Side-chain preferences of a nanobody against a DUF1508 protein

The target was a DUF1508 domain-containing protein from Methylobacterium, with the sequence: MSENSSTPYTIEISPITKPAGQYQWAIRRNGKLIERSDRPHPTEAKAEASALAAVERSMHSATSGRW

The starting nanobody, numbered sequentially along its chain, had the sequence: EVQLVESGGGLVQPGGSLRLSCAASGRTSSLFVMAWYRQAPGKGRELVAGIFVSGRTDYADSVKGRFTISRDNAKNTLYLQMNSLRPEDTAVYYCAAQGIRVFSPLSGVHEAYDYWGQGTLVTVSS

Co-folded model of the target and the binder:
């Protein structure tokens, strides 16, 4: 059984024009920007992995025991 | 879509141990966190333990030191090792998983959903 997620976080990955072919990310909590990547990433997968780590850090610092 | 199926519940004496399993199938690569919840008769559902994709774990105070959550990524299976069981641990235990919403140029929008298993009953009684 599935329902829309209760987690307030979203990840946005977007391409960079300089240099072309690389990616950046941003994470938001309840629509509000929390953090952006500090460097370009060579693939969407690497950008996503980096963003997921940032979400985990933010969730852990914001509320313990609530997921 | 993700499906979660729990197993391993049963009757055990106080002080005993049980290991619960939760088999995940489907698009499991999108899951960010998995967790065990429980619901005792007449009570609300409460978080027992959770594990992030990174391997980080958190536990309810009532189970710290007695329960261990783990995940076998190769089998996409979540485990809960329950030791030193007490009558108050009696409950239906549920496996749960959360995805996270991702917007990406190659894959588009990946919607996030909460997934729940059907539950497995654990009874701790002498």

All structures described here, and all gains, losses and neutral effects, were estimated by computation rather than measured.

The starting nanobody served as the first template. A variant carrying I100V and P105S, both in CDR3, had much weaker predicted binding. In the template, I100 lay against target Y9, I11 and V55, and P105 against target P15 and E44. The variant could not be placed reliably on the target, so its contacts were unknown. Valine is shorter than isoleucine, and serine lacks the rigid ring of proline, so either mutation might have loosened the fit. Neither was kept.

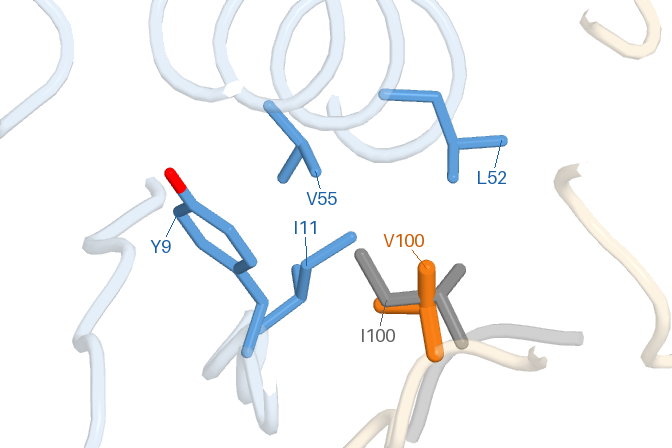
Binder mutation I100V beside target Y9, I11, L52 and V55, with the old side chain in gray, the new one in orange and target residues in blue. Here and below, any dashes link polar atoms that lie close in one sampled model; the text counts only contacts that most of the models share.

F52W, in CDR2, was predicted to be harmless but brought no clear benefit. The tryptophan met the same target residues as the phenylalanine: E56, M59 and W67. Binder V53 gained contact with target L52, while binder F32 lost contact with target E56 and binder D114 lost its hydrogen bond to target S5. The site apparently had room for a larger ring, but the template stayed unchanged.

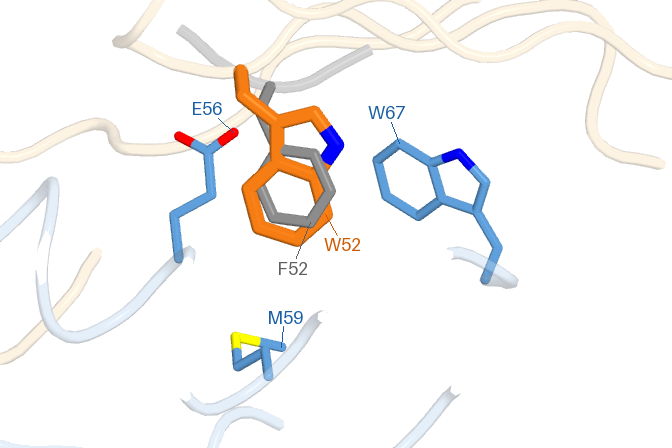
Binder mutation F52W with target E56, M59 and W67.

Combining F32M in CDR1 with R56Y in CDR2 was expected to hurt. F32 had covered L52, V55, E56 and M59 on the target helix, and R56 had both rested against and hydrogen-bonded to target H60. No dependable model of the new complex emerged. Altered packing on the helix or loss of the arginine's hydrogen bond could have been responsible, and the pair was set aside.

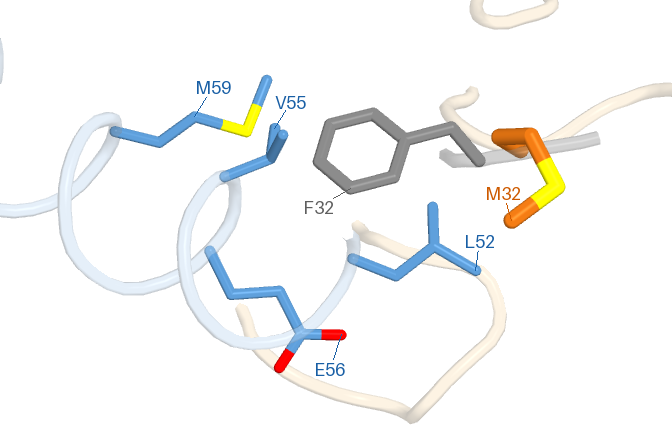
Binder mutation F32M with target L52, V55, E56 and M59.

The adjacent CDR3 mutations P105L and L106F were predicted to be very harmful. P105 had touched target P15 and E44, and L106 had lain against E44 while hydrogen-bonding to it through the backbone. The variant's position on the target was uncertain. Removing the proline while enlarging its neighbour may have distorted this stretch of the loop, and the template retained both original residues.

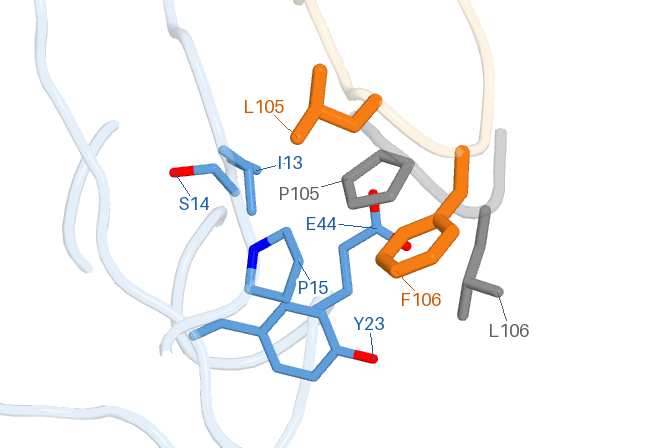
Binder mutations P105L and L106F with target I13, S14, P15, Y23 and E44.

With G50I in CDR2, predicted binding was weaker. The glycine had only grazed target W67, a residue also contacted by binder V33, L47, F52 and D58. A branched side chain might have crowded this group, although there was no trustworthy structure to confirm it. Glycine was retained.

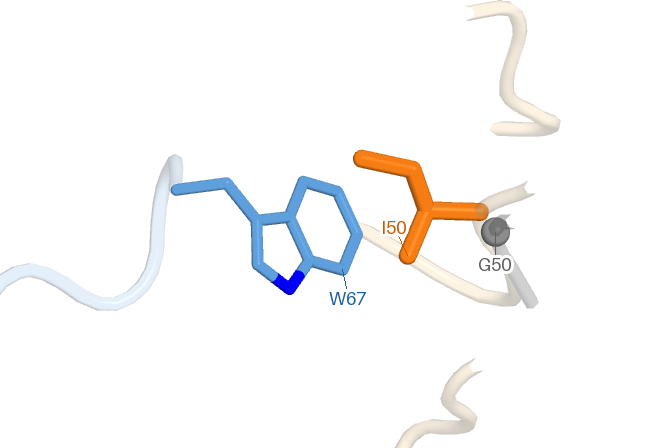
Binder mutation G50I with target W67.

G99D, in CDR3, was expected to hurt severely. G99 had made only marginal contact with target S5 and T7, and the variant could not be positioned with confidence, so the contacts did not explain the loss. A charged group may have been hard to accommodate near the base of the loop. The mutation was dropped.

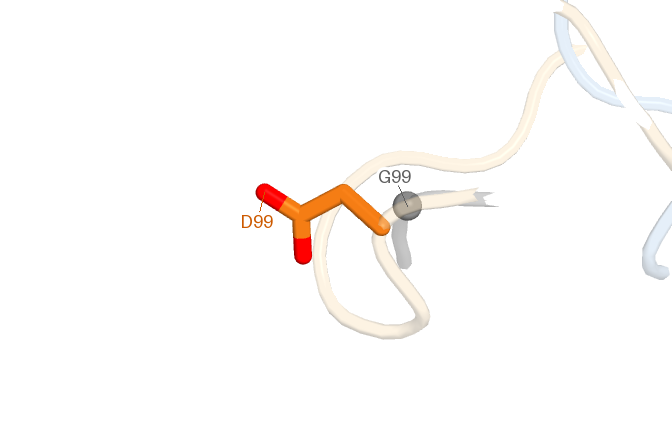
Binder mutation G99D, with the variant laid onto the template's pose and no target residue near enough to draw.

F52W together with G99S was predicted to be helpful, and this variant became the template. W52 kept the phenylalanine's contacts with target E56, M59 and W67 and also reached H60 and G65. Binder R27 formed a salt bridge with target E48, and binder V53 gained packing and a backbone hydrogen bond with target E56, while binder F32 lost contact with target L52, V55 and E56. Because F52W alone had been neutral, the serine appeared to matter, at least alongside tryptophan. Yet S99, like the glycine, only brushed target S5 and T7, which suggested an indirect effect, perhaps on loop shape.

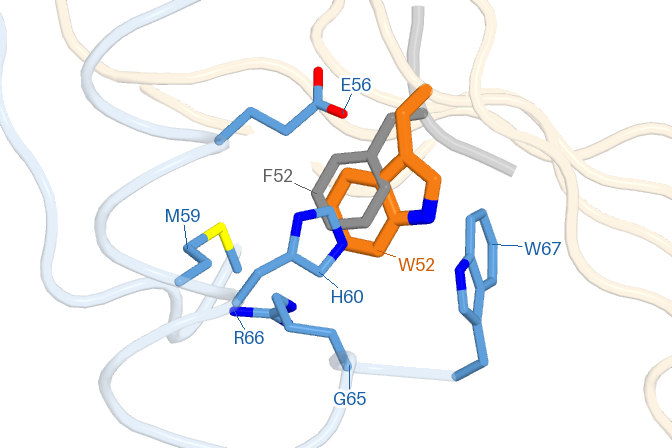
Binder mutation F52W with target E56, M59, H60, G65, R66 and W67.

Predicted binding was stronger with F32L in CDR1. In the template, F32 packed only against target M59, whereas leucine engaged L52, V55, E56 and M59 along the helix. Binder I100 exchanged contact with target V55 for T7, and binder V33 and A35 lost contact with target W67. The smaller, still hydrophobic side chain probably fitted the helix more easily than the flat ring. L32 was carried forward.

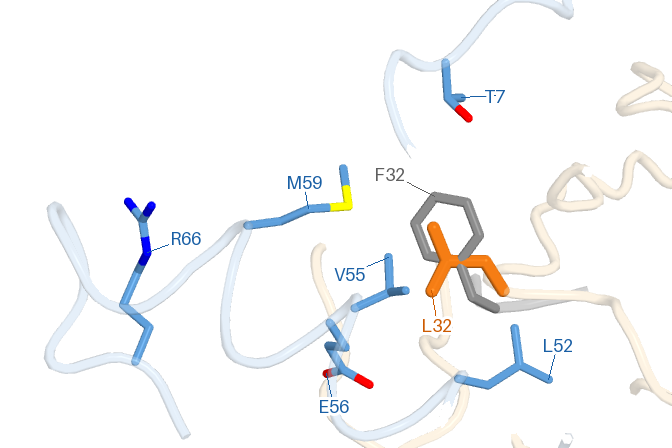
Binder mutation F32L with target T7, L52, V55, E56, M59 and R66.

S30R, also in CDR1, left predicted binding essentially unchanged. Serine had made a backbone hydrogen bond to target E48, and arginine instead lay against that glutamate and formed a salt bridge. Charge pairs often yield little once the costs of shedding water and ordering a long side chain are paid, which may have been the case here. The template kept S30.

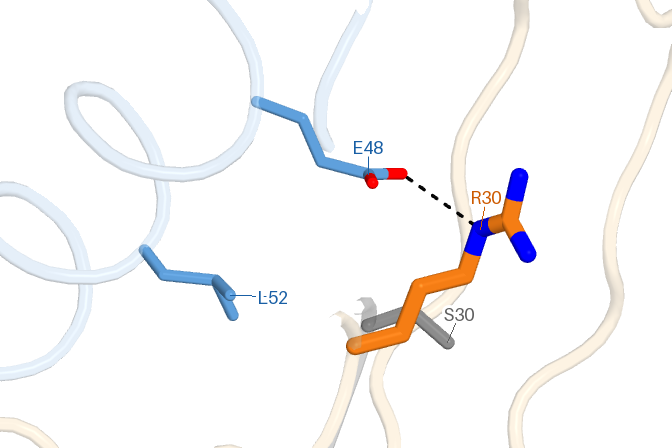
Binder mutation S30R with target E48 and L52.

The CDR3 mutation I100Y was predicted to be strongly harmful. Isoleucine had nestled among target T7, Y9, I11 and L52, where strand and helix came together. The tyrosine variant gave no reliable binding arrangement and was discarded. Its long, rigid ring and polar hydroxyl were probably a poor match for this largely hydrophobic site.

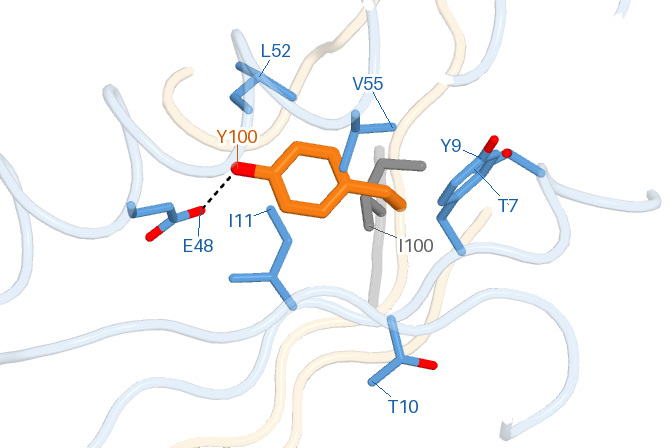
Binder mutation I100Y with target T7, Y9, T10, I11, E48, L52 and V55.

When L32H in CDR1 was paired with Y113P in CDR3, predicted binding was far weaker. L32 had rested on target L52, V55, E56 and M59, while Y113 had scarcely reached target S5. The new complex was too uncertain to interpret. A polar histidine might have suited the helix face poorly, but proline could equally have disturbed the CDR3 backbone. Neither entered the template.

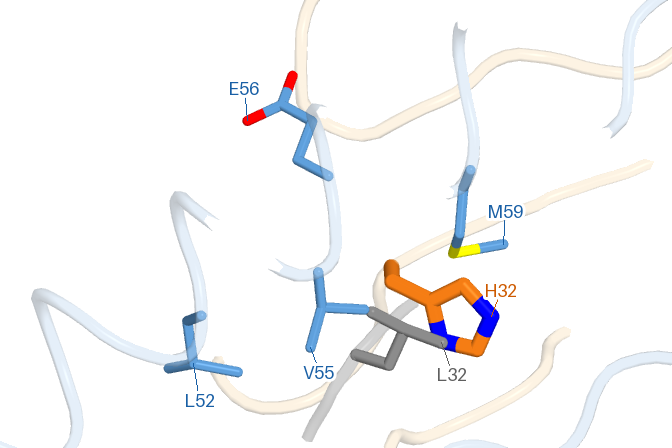
Binder mutation L32H with target L52, V55, E56 and M59.

The reversion W52F, combined with I100L, was expected to hurt. At binder position 52, phenylalanine kept target E56 and H60, lost M59 and gained W67. L100 retained the isoleucine's contacts with target T7, Y9, I11 and L52 and added V55. The contacts thus gave no clear explanation, though the loss at M59 or leucine's different branching might have contributed. W52 and I100 remained.

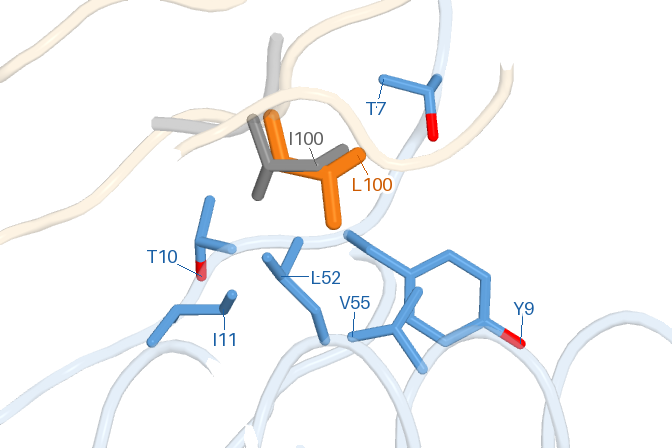
Binder mutation I100L with target T7, Y9, T10, I11, L52 and V55.

S104L and S107N, both in CDR3, were together predicted to be harmful. Each serine had hydrogen-bonded to target E44. L104 instead leaned on target I13, N107 found no steady partner, and binder L106 lost its backbone hydrogen bond to E44. The new hydrophobic contact apparently did not make up for the lost polar network, and both serines were kept.

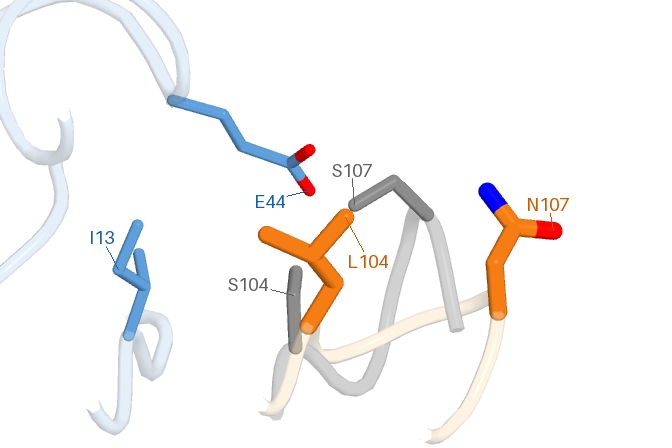
Binder mutations S104L and S107N with target I13 and E44.

On its own, S104Y made predicted binding much weaker. It replaced a serine that had hydrogen-bonded to target E44, and no credible placement was obtained for the variant. Tyrosine also has a hydroxyl, but holds it much farther from the backbone on a bulky ring, so the position seemed to need a small side chain. The template was left as it was.

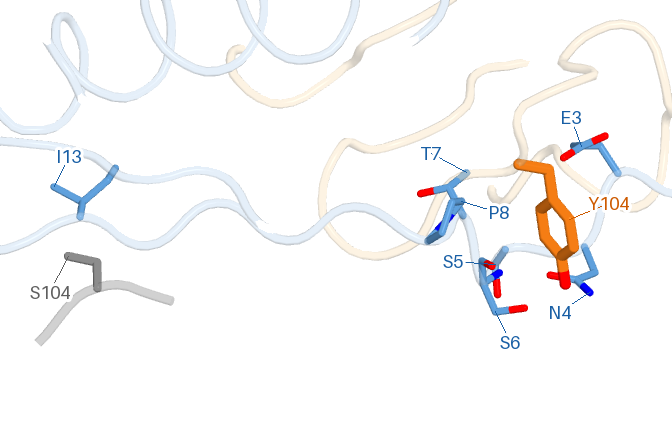
Binder mutation S104Y, with the variant laid onto the template's pose, beside target E3, N4, S5, S6, T7, P8 and I13.

The CDR3 pair S104A and D114L was expected to hurt greatly. Alanine removed the hydroxyl available to target E44, and leucine replaced an aspartate that had lain against target S5. The variant's contacts could not be established. Both mutations put nonpolar groups beside polar partners, so either might have caused the loss, and neither was adopted.

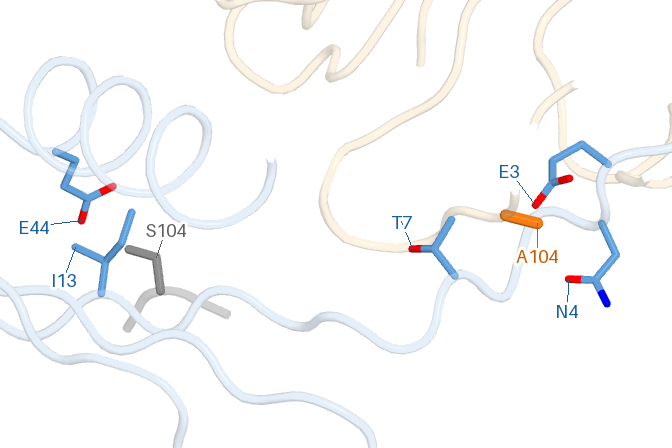
Binder mutation S104A, with the variant laid onto the template's pose, beside target E3, N4, T7, I13 and E44.

F103E, in CDR3, was expected to help and joined the template. Both residues made backbone hydrogen bonds with target I11 and I13, as in paired beta strands. Phenylalanine had lain over target E12, whereas glutamate packed against T10 and brought its charge close to that of E12. That potentially repulsive pairing did not explain the gain. Binder V33, A35 and Y37 also gained contact with target W67, so the benefit may have been indirect, or may have come from placing a polar group at a partly exposed site.

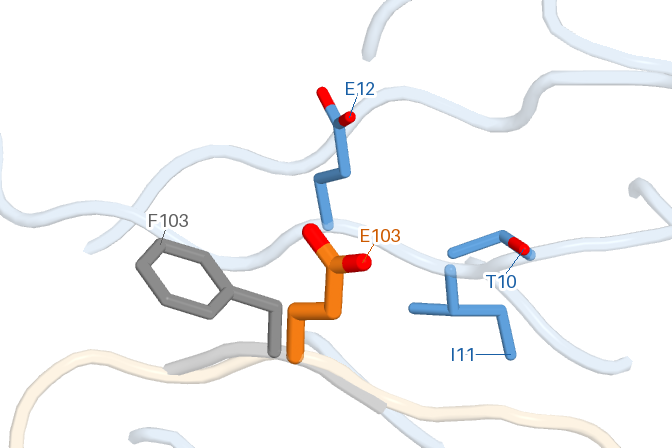
Binder mutation F103E with target T10, I11 and E12.

With L106N and Y113R, both in CDR3, predicted binding was stronger, and both mutations were kept. N106 preserved the leucine's packing and backbone hydrogen bond with target E44 and added side-chain hydrogen bonds to target Y23 and E44. Binder P105 also gained contact with Y23, although binder S107 lost its bond to E44. Y113 had touched target E3 and N4, while R113 had no persistent contact. The asparagine's amide offered the more visible explanation, but the two mutations were not tested separately.

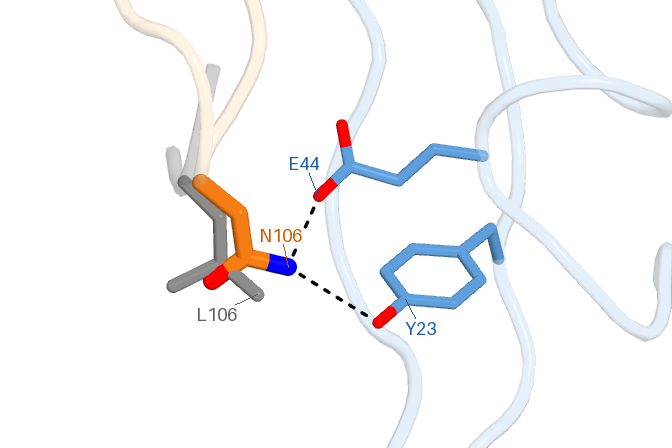
Binder mutation L106N with target Y23 and E44.

This variant was the best overall. It carried F32L, F52W, G99S, F103E, L106N and Y113R, its interface was modelled with confidence, and its predicted binding was far stronger than that of the starting nanobody. Its sequence was: EVQLVESGGGLVQPGGSLRLSCAASGRTSSLLVMAWYRQAPGKGRELVAGIWVSGRTDYADSVKGRFTISRDNAKNTLYLQMNSLRPEDTAVYYCAAQSIRVESPNSGVHEARDYWGQGTLVTVSS

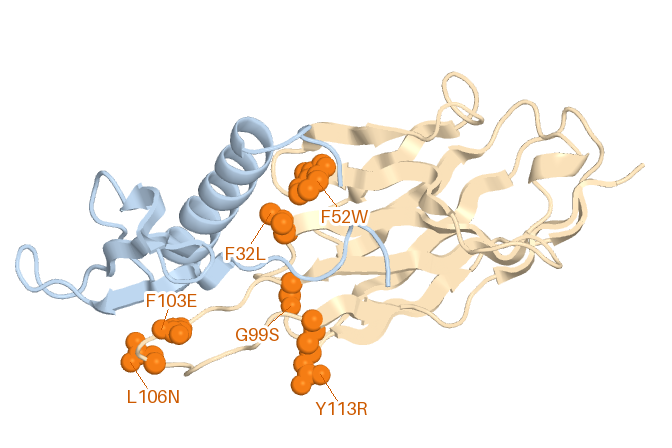
The whole final complex, with the target in pale blue, the binder in pale orange and side chains that differ from the start as orange spheres.

Taken together, the predictions favored a binder that paired CDR3 with the target strand and covered the neighbouring helix. The backbone of binder R101 and E103 made the pairing with target I11 and I13, and glutamate was preferred to phenylalanine at 103. Binder I100 supplied a compact hydrophobic group between strand and helix. The helix face from target L52 to H60 was best served by leucine at binder position 32 and an aromatic ring at 52, in the best case tryptophan accompanied by S99. Around these, binder S54 and R56 hydrogen-bonded to target E56 and H60, respectively, and binder R27 paired with target E48. Near target E44 and Y23, the favored arrangement was small polar side chains at binder 104 and 106 with proline between them.

The predictions disfavored bulky replacements at binder G50, I100 and S104, and aspartate at 99. Losing binder P105, placing histidine at 32 or making D114 hydrophobic also looked risky, although each was seen only alongside another mutation. An added salt bridge at binder position 30 brought no clear predicted gain, suggesting that fit mattered more on this target than charge pairing alone.